# Substitutions in a nanobody directed at an Activator of Hsp90 ATPase homologue

The target was an Activator of Hsp90 ATPase homologue 1/2-like C-terminal domain-containing protein from Tessaracoccus.

Target sequence: MQTADPAADLTNLEVSLAVHKPLADVWSALMTPPGNEALLGTGGRLGSKGDDWRATDGSYGVTRSFHPMEQIRFSWHADGEAPRTVVDLRLSDQDGHTRLDLAQDRLPVDADLDALSSHWEDALTRLADLA

Starting nanobody, numbered sequentially along the chain: QVQLVESGGGLAKPGGSLRLSCVATGTKYIIDIMGWYRQAPGKDRELVAEISSKGSTIYADSVKGRFTISRDDAKNAVYLQMSDLKSEDTAVYYCNIDEESDTDPSEPVYSYWGQGTRVTVSS

Predicted structure:
């Protein structure tokens, strides 16, 4: 029998960015070490499913999955004792350009959503500039 | 239906040891993350440890060097070996797992929680 999630007070955020570059170019940039760091922060490396990574700002996570030119999913912790959240970055083609849609789930209800949204918006902007 | 069955909680003295176990049944996909959280009375639930499908581990600072997480994928089990127990380790410990499809990106992460097992550390 499945048990109920005892942290029912969770919340989430979503941010999006339109990138005036082809999807293949954005994906290729993301898959480079500079692209990984654009997304995850300095020192961040996606690797493959099950690999952990740590950025110099103290954040860390585990790569969950990715599907080329469609999706990257990873877990994310803001610092050493922060609970696990899940980040889902989706890429789609919009008339020869790229739309990026990032969602972060399982955020504590008291999370600073404005700060986190700015964090991810900055990450997506860095990625777009590299492509 | 996914079920998580926890065991191994109980009473310990400071400096003692306990081993928690959790077995998952009814999962549809491979379990990506297995872990343990704890909640003391009047406090928020906090991460204790987690372990990925490749065996990568993450520990809360408060338990590093004292607790060891491990998993046995043949049994769909996760374990927490707790050593050098302290009174501040007193809490209800919850098993948690995440599963997700490797092939269908439209499938969400499915997260499941156990009922909890109580650990009490007192002199």
């Amino acid at each position: 029998m499945q048990t109920a999630d005892p942290a029912a007070d969770l919340t989430n955020l979503e941010v999006s960015l339109a990138v005036h570059k082809p999807l293949a170019d954005v994906w290729s940039a993301l898959m480079t070490p500079p692209g990984n760091e654009a997304l995850l922060g300095t020192g961040g490396r996606l690797g493959s499913k099950g690999d952990d990574w740590r950025a110099t700002d103290g954040s860390y996570g585990v790569t969950r999955s990715f599907h080329p030119m469609e999706q990257i999913r990873f877990s994310w912790h803001a610092d050493g004792e922060a609970p696990r959240t899940v980040v889902d970055l989706r890429l789609s083609d919009q008339d020869g350009h790229t739309r990026l849609d990032l969602a972060q789930d399982r955020l504590p209800v008291d999370a600073d959503l404005d700060a986190l949204s700015s964090h991810w918006e900055d990450a997506l902007t860095r990625l777009a500039d590299l492509a | 239906q996914v079920q998580l069955v926890e065991s191994g909680g109980g009473l310990a003295k400071p400096g003692g040891s306990l081993r928690l176990s959790c077995v998952a049944t009814g999962t549809k996909y491979i379990i990506d993350i297995m872990g343990w959280y704890r909640q003391a009375p009047g406090k928020d639930r906090e991460l204790v440890a987690e372990i990925s499908s490749k065996g990568s581990t993450i520990y809360a600072d408060s338990v590093k060097g004292r607790f060891t997480i491990s998993r046995d994928d043949a049994k769909n089990a996760v374990y927490l070996q707790m050593s050098d127990l302290k009174s501040e380790d007193t809490a209800v410990y919850y098993c948690n797992i995440d599963e997700e499809s490797d092939t269908d990106p439209s499938e969400p992460v499915y997260s499941y929680w156990g009922q909890g097992t109580r650990v009490t550390v007192s002199s």

All structures and binding outcomes here were computed, and none was measured experimentally.

## S52N, E100D and S106N

In the binder, CDR2 residue S52 hydrogen-bonded to the backbone of target G50. In CDR3, E100 formed salt bridges with target R64 and R73, and S106 grazed R90. With these substitutions, predicted affinity fell. N52 kept its bond and N106 gained one to R90. The shorter D100 retained both bridges but no longer packed against R64, which may have contributed.

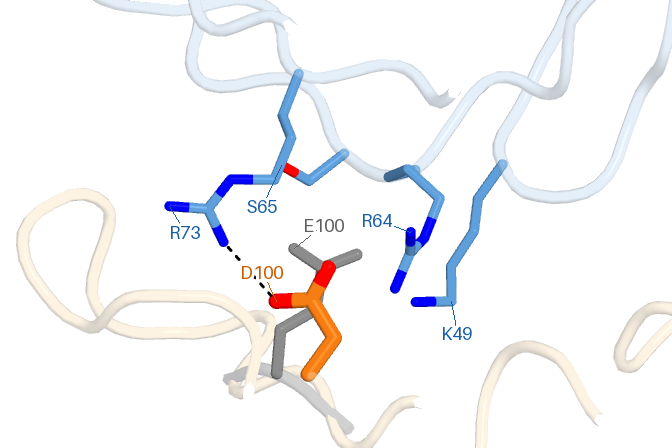
E100D near target K49, R64 and R73, with the old side chain gray, the new one orange and target residues blue. In every panel, a dashed line is a polar contact in that particular model; some don't hold up in repeat predictions, and the text doesn't count them.

## I33V and Y112T

I33 in CDR1 packed against target V62, R64 and R84, while Y112 in CDR3 touched Q2. Swapping in valine and threonine gave a weaker predicted binder. V33 reached only R64, T112 made no lasting contact, and binder D32 and D102 lost their salt bridges to target K49. Valine, one carbon smaller, may have underfilled the site.

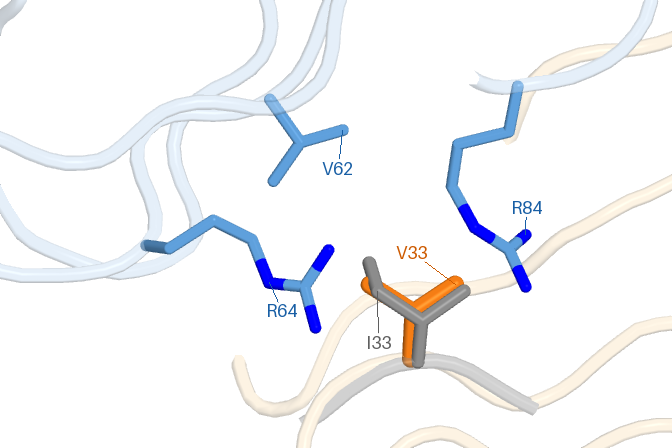
I33V with target V62, R64 and R84.

## N96G, E100Y and P105E

In CDR3, N96 hydrogen-bonded to target R84, E100 paired with R64 and R73, and P105 rested against H67 and Q71. Of this candidate and the starting design, the latter was by far the better predicted binder. No reliable pose emerged, although removing an acid from between two arginines was a plausible cost.

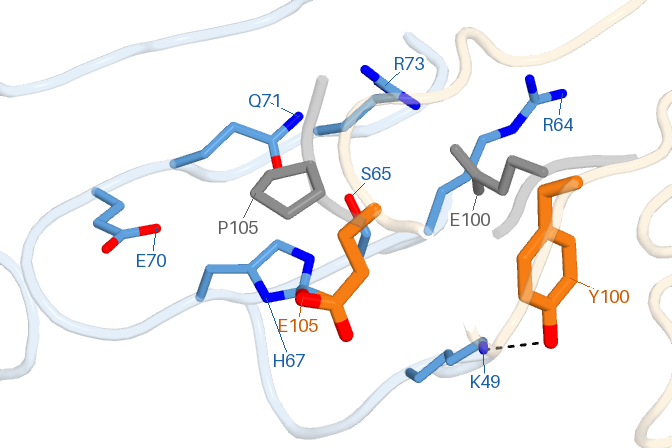
P105E and E100Y with target R64, H67, E70 and R73.

## N96G

This candidate removed only the N96 side chain, which had bonded to target R84. The predicted effect on affinity was detrimental. Glycine made no stable contact, and binder Y37 shifted its hydrogen bond from the backbone of target R84 to the side chain, losing contact with P83. Asparagine probably helped position the arginine. The loss was smaller than before, implicating E100Y or P105E as well in the preceding candidate.

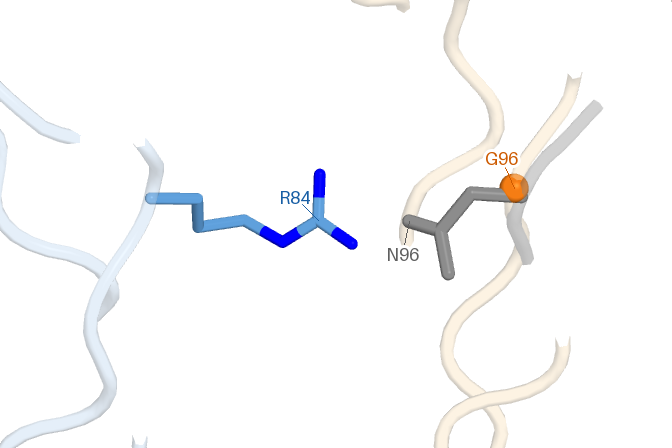
N96G with target R84.

## E50W and P105N

E50 in CDR2 hydrogen-bonded to target H77 and formed a salt bridge with R84, while P105 lay against H67 and Q71. Put simply, the pair was predicted to make the binder stick far less tightly. The complex could not be placed confidently. Tryptophan is bulky and cannot neutralize arginine, but its effect was not separated from that of P105N.

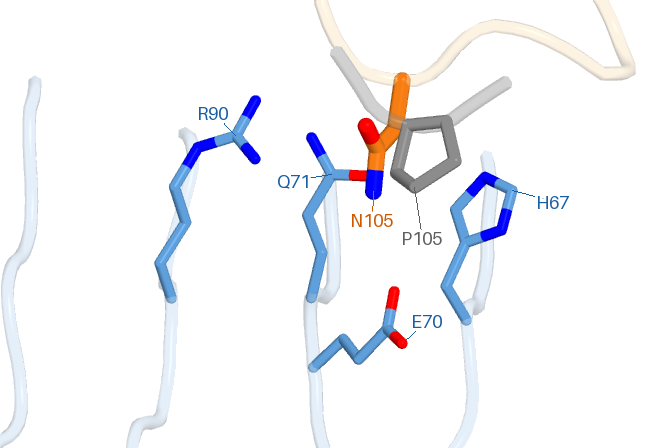
P105N with target H67, E70, Q71 and R90.

## S53I, S106T and Y112I

S53 in CDR2 brushed target K49 and G50, S106 brushed R90, and Y112 touched Q2. With all three replaced, predicted affinity stayed about where it was. I53 packed against K49 in place of binder K54, T106 remained peripheral, and I112 lost Q2. That contact thus seemed dispensable, pointing to I33V as the likelier cause of the earlier loss with Y112T.

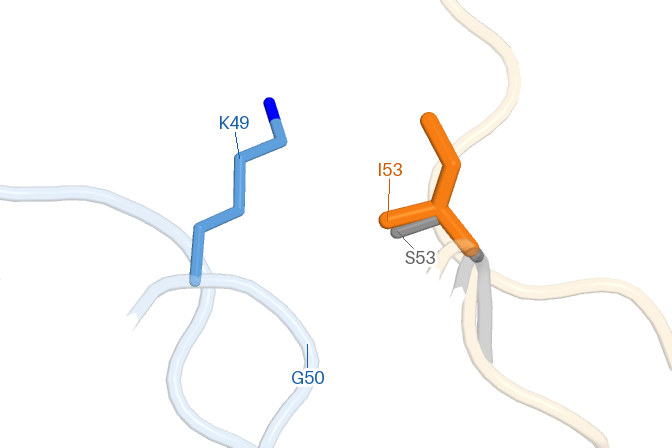
S53I with target K49 and G50.

## I58L and D98W

I58 in CDR2 packed against target Y60, and D98 in CDR3 formed salt bridges with both R64 and R84. Introducing leucine and tryptophan left a much weaker predicted binder, with no dependable pose. Since I58L was conservative, the stronger suspect was D98W, which put a large neutral ring between two positive charges.

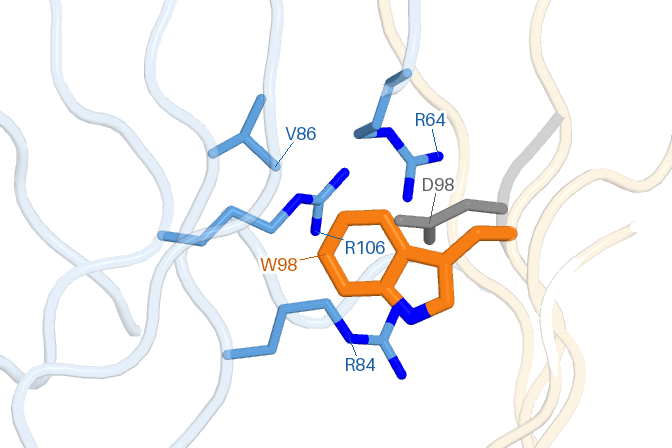
D98W with target R64, R84, V86 and R106.

## Y59D, P105Q and V109T

Y59 in CDR2 scarcely reached target G80. In CDR3, P105 lay against target H67 and Q71, and V109 against R73. Neither this candidate nor the starting design was clearly the better predicted binder. D59 made no stable contact, Q105 hydrogen-bonded to target E70, and T109 packed against V86. New contacts apparently offset lost ones, and proline was not indispensable.

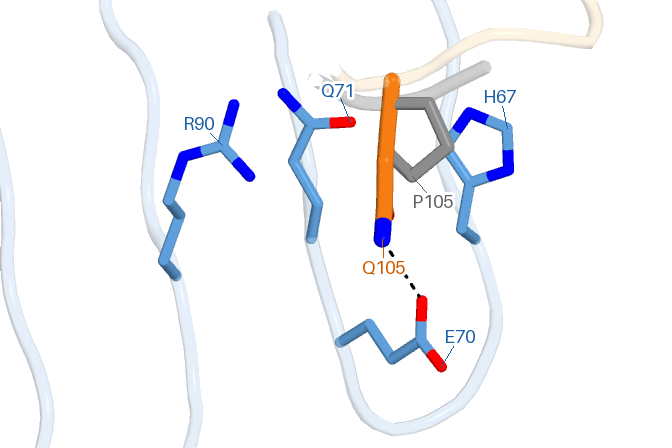
P105Q with target H67, E70, Q71 and R90.

## D32E

D32 in CDR1 formed a salt bridge with target K49. The predicted effect of lengthening it to glutamate was beneficial. E32 packed against both K49 and R64, although the bridge was not seen in this model. Bringing an acid close to a second basic residue may explain the gain. This candidate became the best design so far.

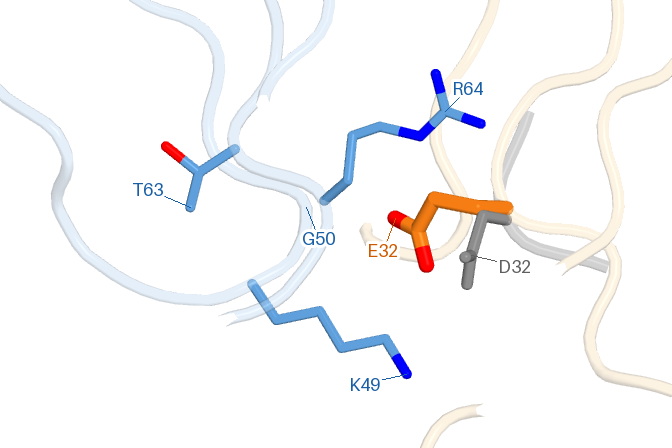
D32E with target K49 and R64.

## E32D, I33V and P105D

E32 lay against target K49 and R64, I33 against V62, R64 and R84, and P105 against H67 and Q71. Together, the substitutions were predicted to loosen binding greatly, and no credible pose was found. Two had appeared in weaker designs already, and D105 may additionally have been repelled by target E70.

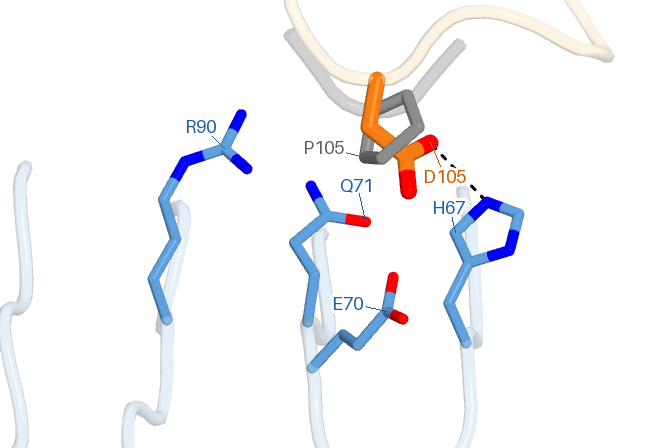
P105D with target H67, E70, Q71 and R90.

## I58N and Y110R

I58 packed against target D52 and Y60, whereas Y110 in CDR3 had no stable partner. With these substitutions, predicted affinity rose. N58 kept Y60 and added hydrogen bonds to target R54 and the G80 backbone, while R110 only grazed R106. An amide probably suited these polar surroundings better than a hydrocarbon, though it was not tested alone. Both substitutions were carried forward alongside E32.

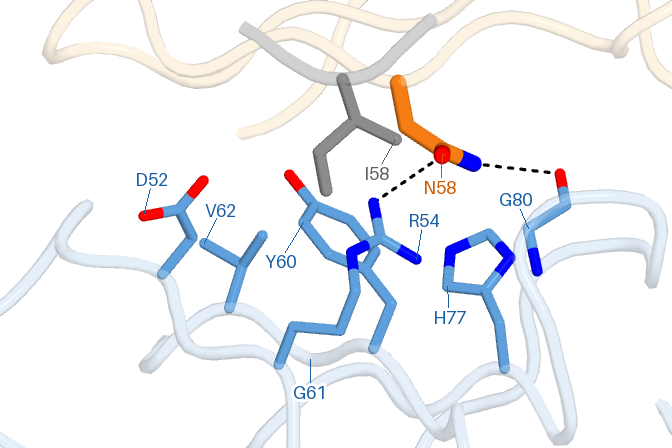
I58N with target D52, R54, Y60 and G80.

## I30W, K54Y and P105Q

I30 in CDR1 had no steady partner. K54 in CDR2 hydrogen-bonded to target S48 and formed a salt bridge with D51, and P105 touched H67 and Q71. Swapping in all three produced a far weaker predicted binder whose pose was uncertain. Because P105Q had been tolerated before, suspicion fell on the aromatic residues, especially Y54, which could not pair with the acid.

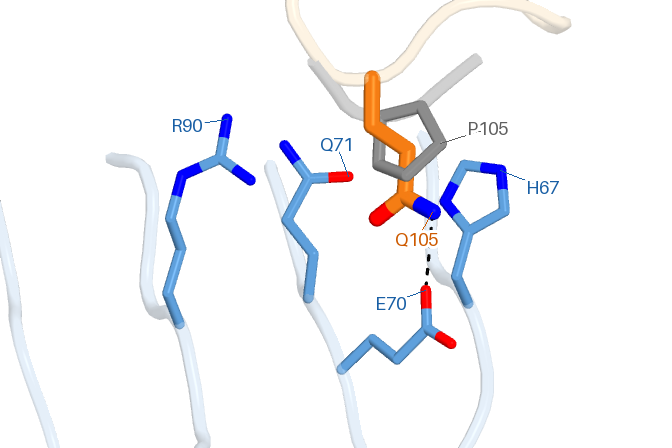
P105Q with target H67, E70, Q71 and R90.

## E32R, N96E and E100K

In the best design so far, E32 formed a salt bridge with target K49, N96 bonded to R84, and E100 bridged R64 and R73. Of that design and this candidate, the former was much the better predicted binder. Although no trustworthy pose was obtained, two charge reversals facing a basic surface made repulsion a likely cause.

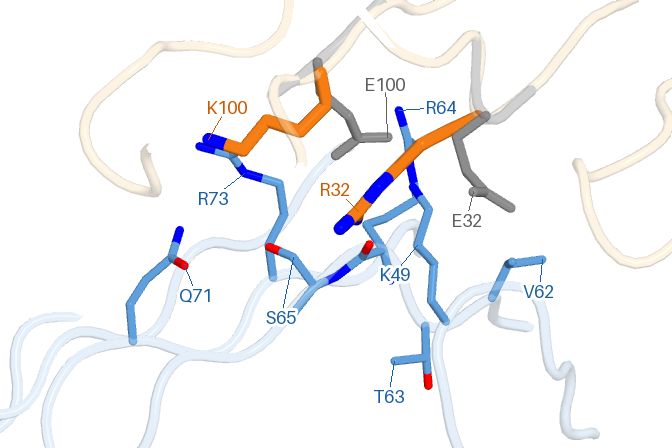
E32R and E100K, overlaid on the earlier design's pose, with target K49, R64 and R73.

## E32D, S106A and S111F

E32 contacted target K49 and R64. In CDR3, S106 had no stable partner and S111 just reached target R106. The predicted effect on affinity was favorable. F111 packed against target R84, V86 and R106, D32 bridged both K49 and R64, and A106 grazed R90. Binder E100 also gained a bridge to K49.

The ring covering valine and the aliphatic parts of two arginines was a plausible source of the gain, especially as E32D alone had reversed an earlier improvement in another background. No substitution was isolated here, however. This candidate became the best design so far.

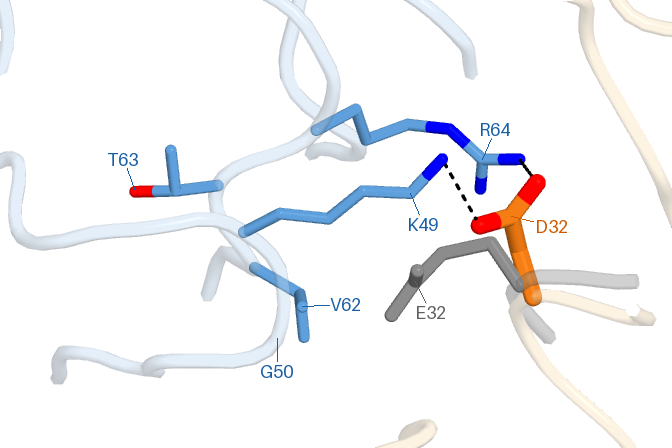
E32D with target K49, V62 and R64.

## S52D, K54R and D98S

S52 bonded to the backbone of target G50, K54 engaged S48 and D51, and D98 bridged R64 and R84. The candidate was predicted to stick much less tightly, and its pose was unresolved. S98 gave up a charge between the arginines, while D52 introduced one near target D51 and D52, so either may have been costly.

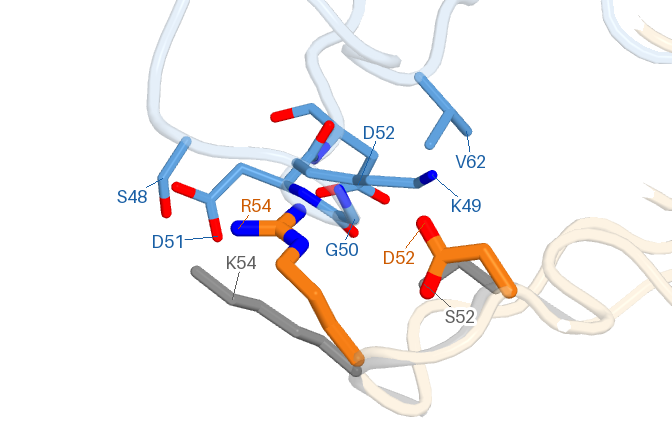
K54R and S52D, overlaid on the earlier design's pose, with target S48, G50, D51 and D52.

## K54M, P105T and A106S

K54 engaged target S48, G50 and D51, P105 rested against H67 and Q71, and A106 grazed R90. With these substitutions, predicted affinity fell. M54 retained only G50, T105 added a hydrogen bond to E70, and S106 stayed peripheral. Binder E100 also lost its bridge to target K49. Removing lysine's charge and hydrogen bond was the likeliest cause.

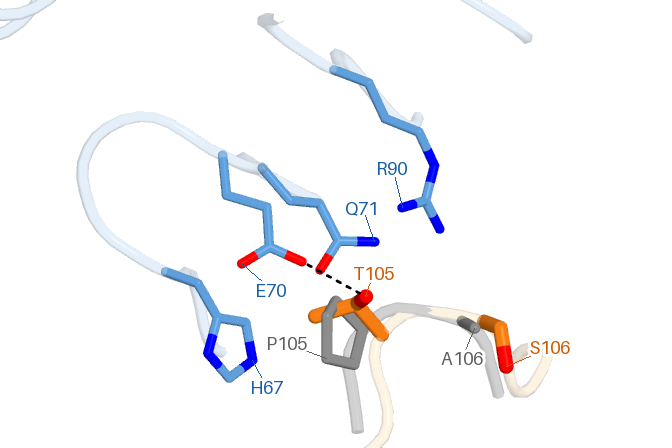
P105T and A106S with target H67, E70, Q71 and R90.

## The final design and what the target favors

The best design overall came from the E32D, S106A and S111F candidate. It differed from the start by I58N, S106A, Y110R and S111F, and was predicted to bind far better, with a confidently modelled interface.

Final sequence: QVQLVESGGGLAKPGGSLRLSCVATGTKYIIDIMGWYRQAPGKDRELVAEISSKGSTNYADSVKGRFTISRDDAKNAVYLQMSDLKSEDTAVYYCNIDEESDTDPAEPVRFYWGQGTRVTVSS

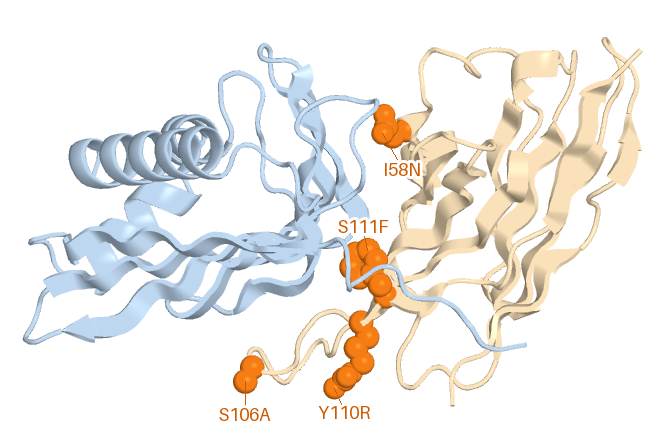
The final complex, with the target pale blue, the binder pale orange and side chains differing from the start as orange spheres.

The predictions favored acidic binder residues facing the target's basic surface: aspartate or glutamate at 32 for K49 and R64, E50 for R84, D98 for R64 and R84, and E100 for K49, R64 and R73. They also favored asparagine at 96 to hold target R84, and lysine at 54 for target S48 and D51. The preferred packing came from binder I33 against target V62 and R84, and F111 against R84, V86 and R106. An amide at 58 suited target R54 and G80.

Binder positions 53, 106 and 112 appeared more permissive, and 105 accepted glutamine in one setting. The predictions disfavored candidates that neutralized or reversed the central acids, shortened residues 33, 96 or 100, replaced K54, or put an acid at 105 near target E70. Apart from N96G and D32E, these preferences were inferred from combined substitutions.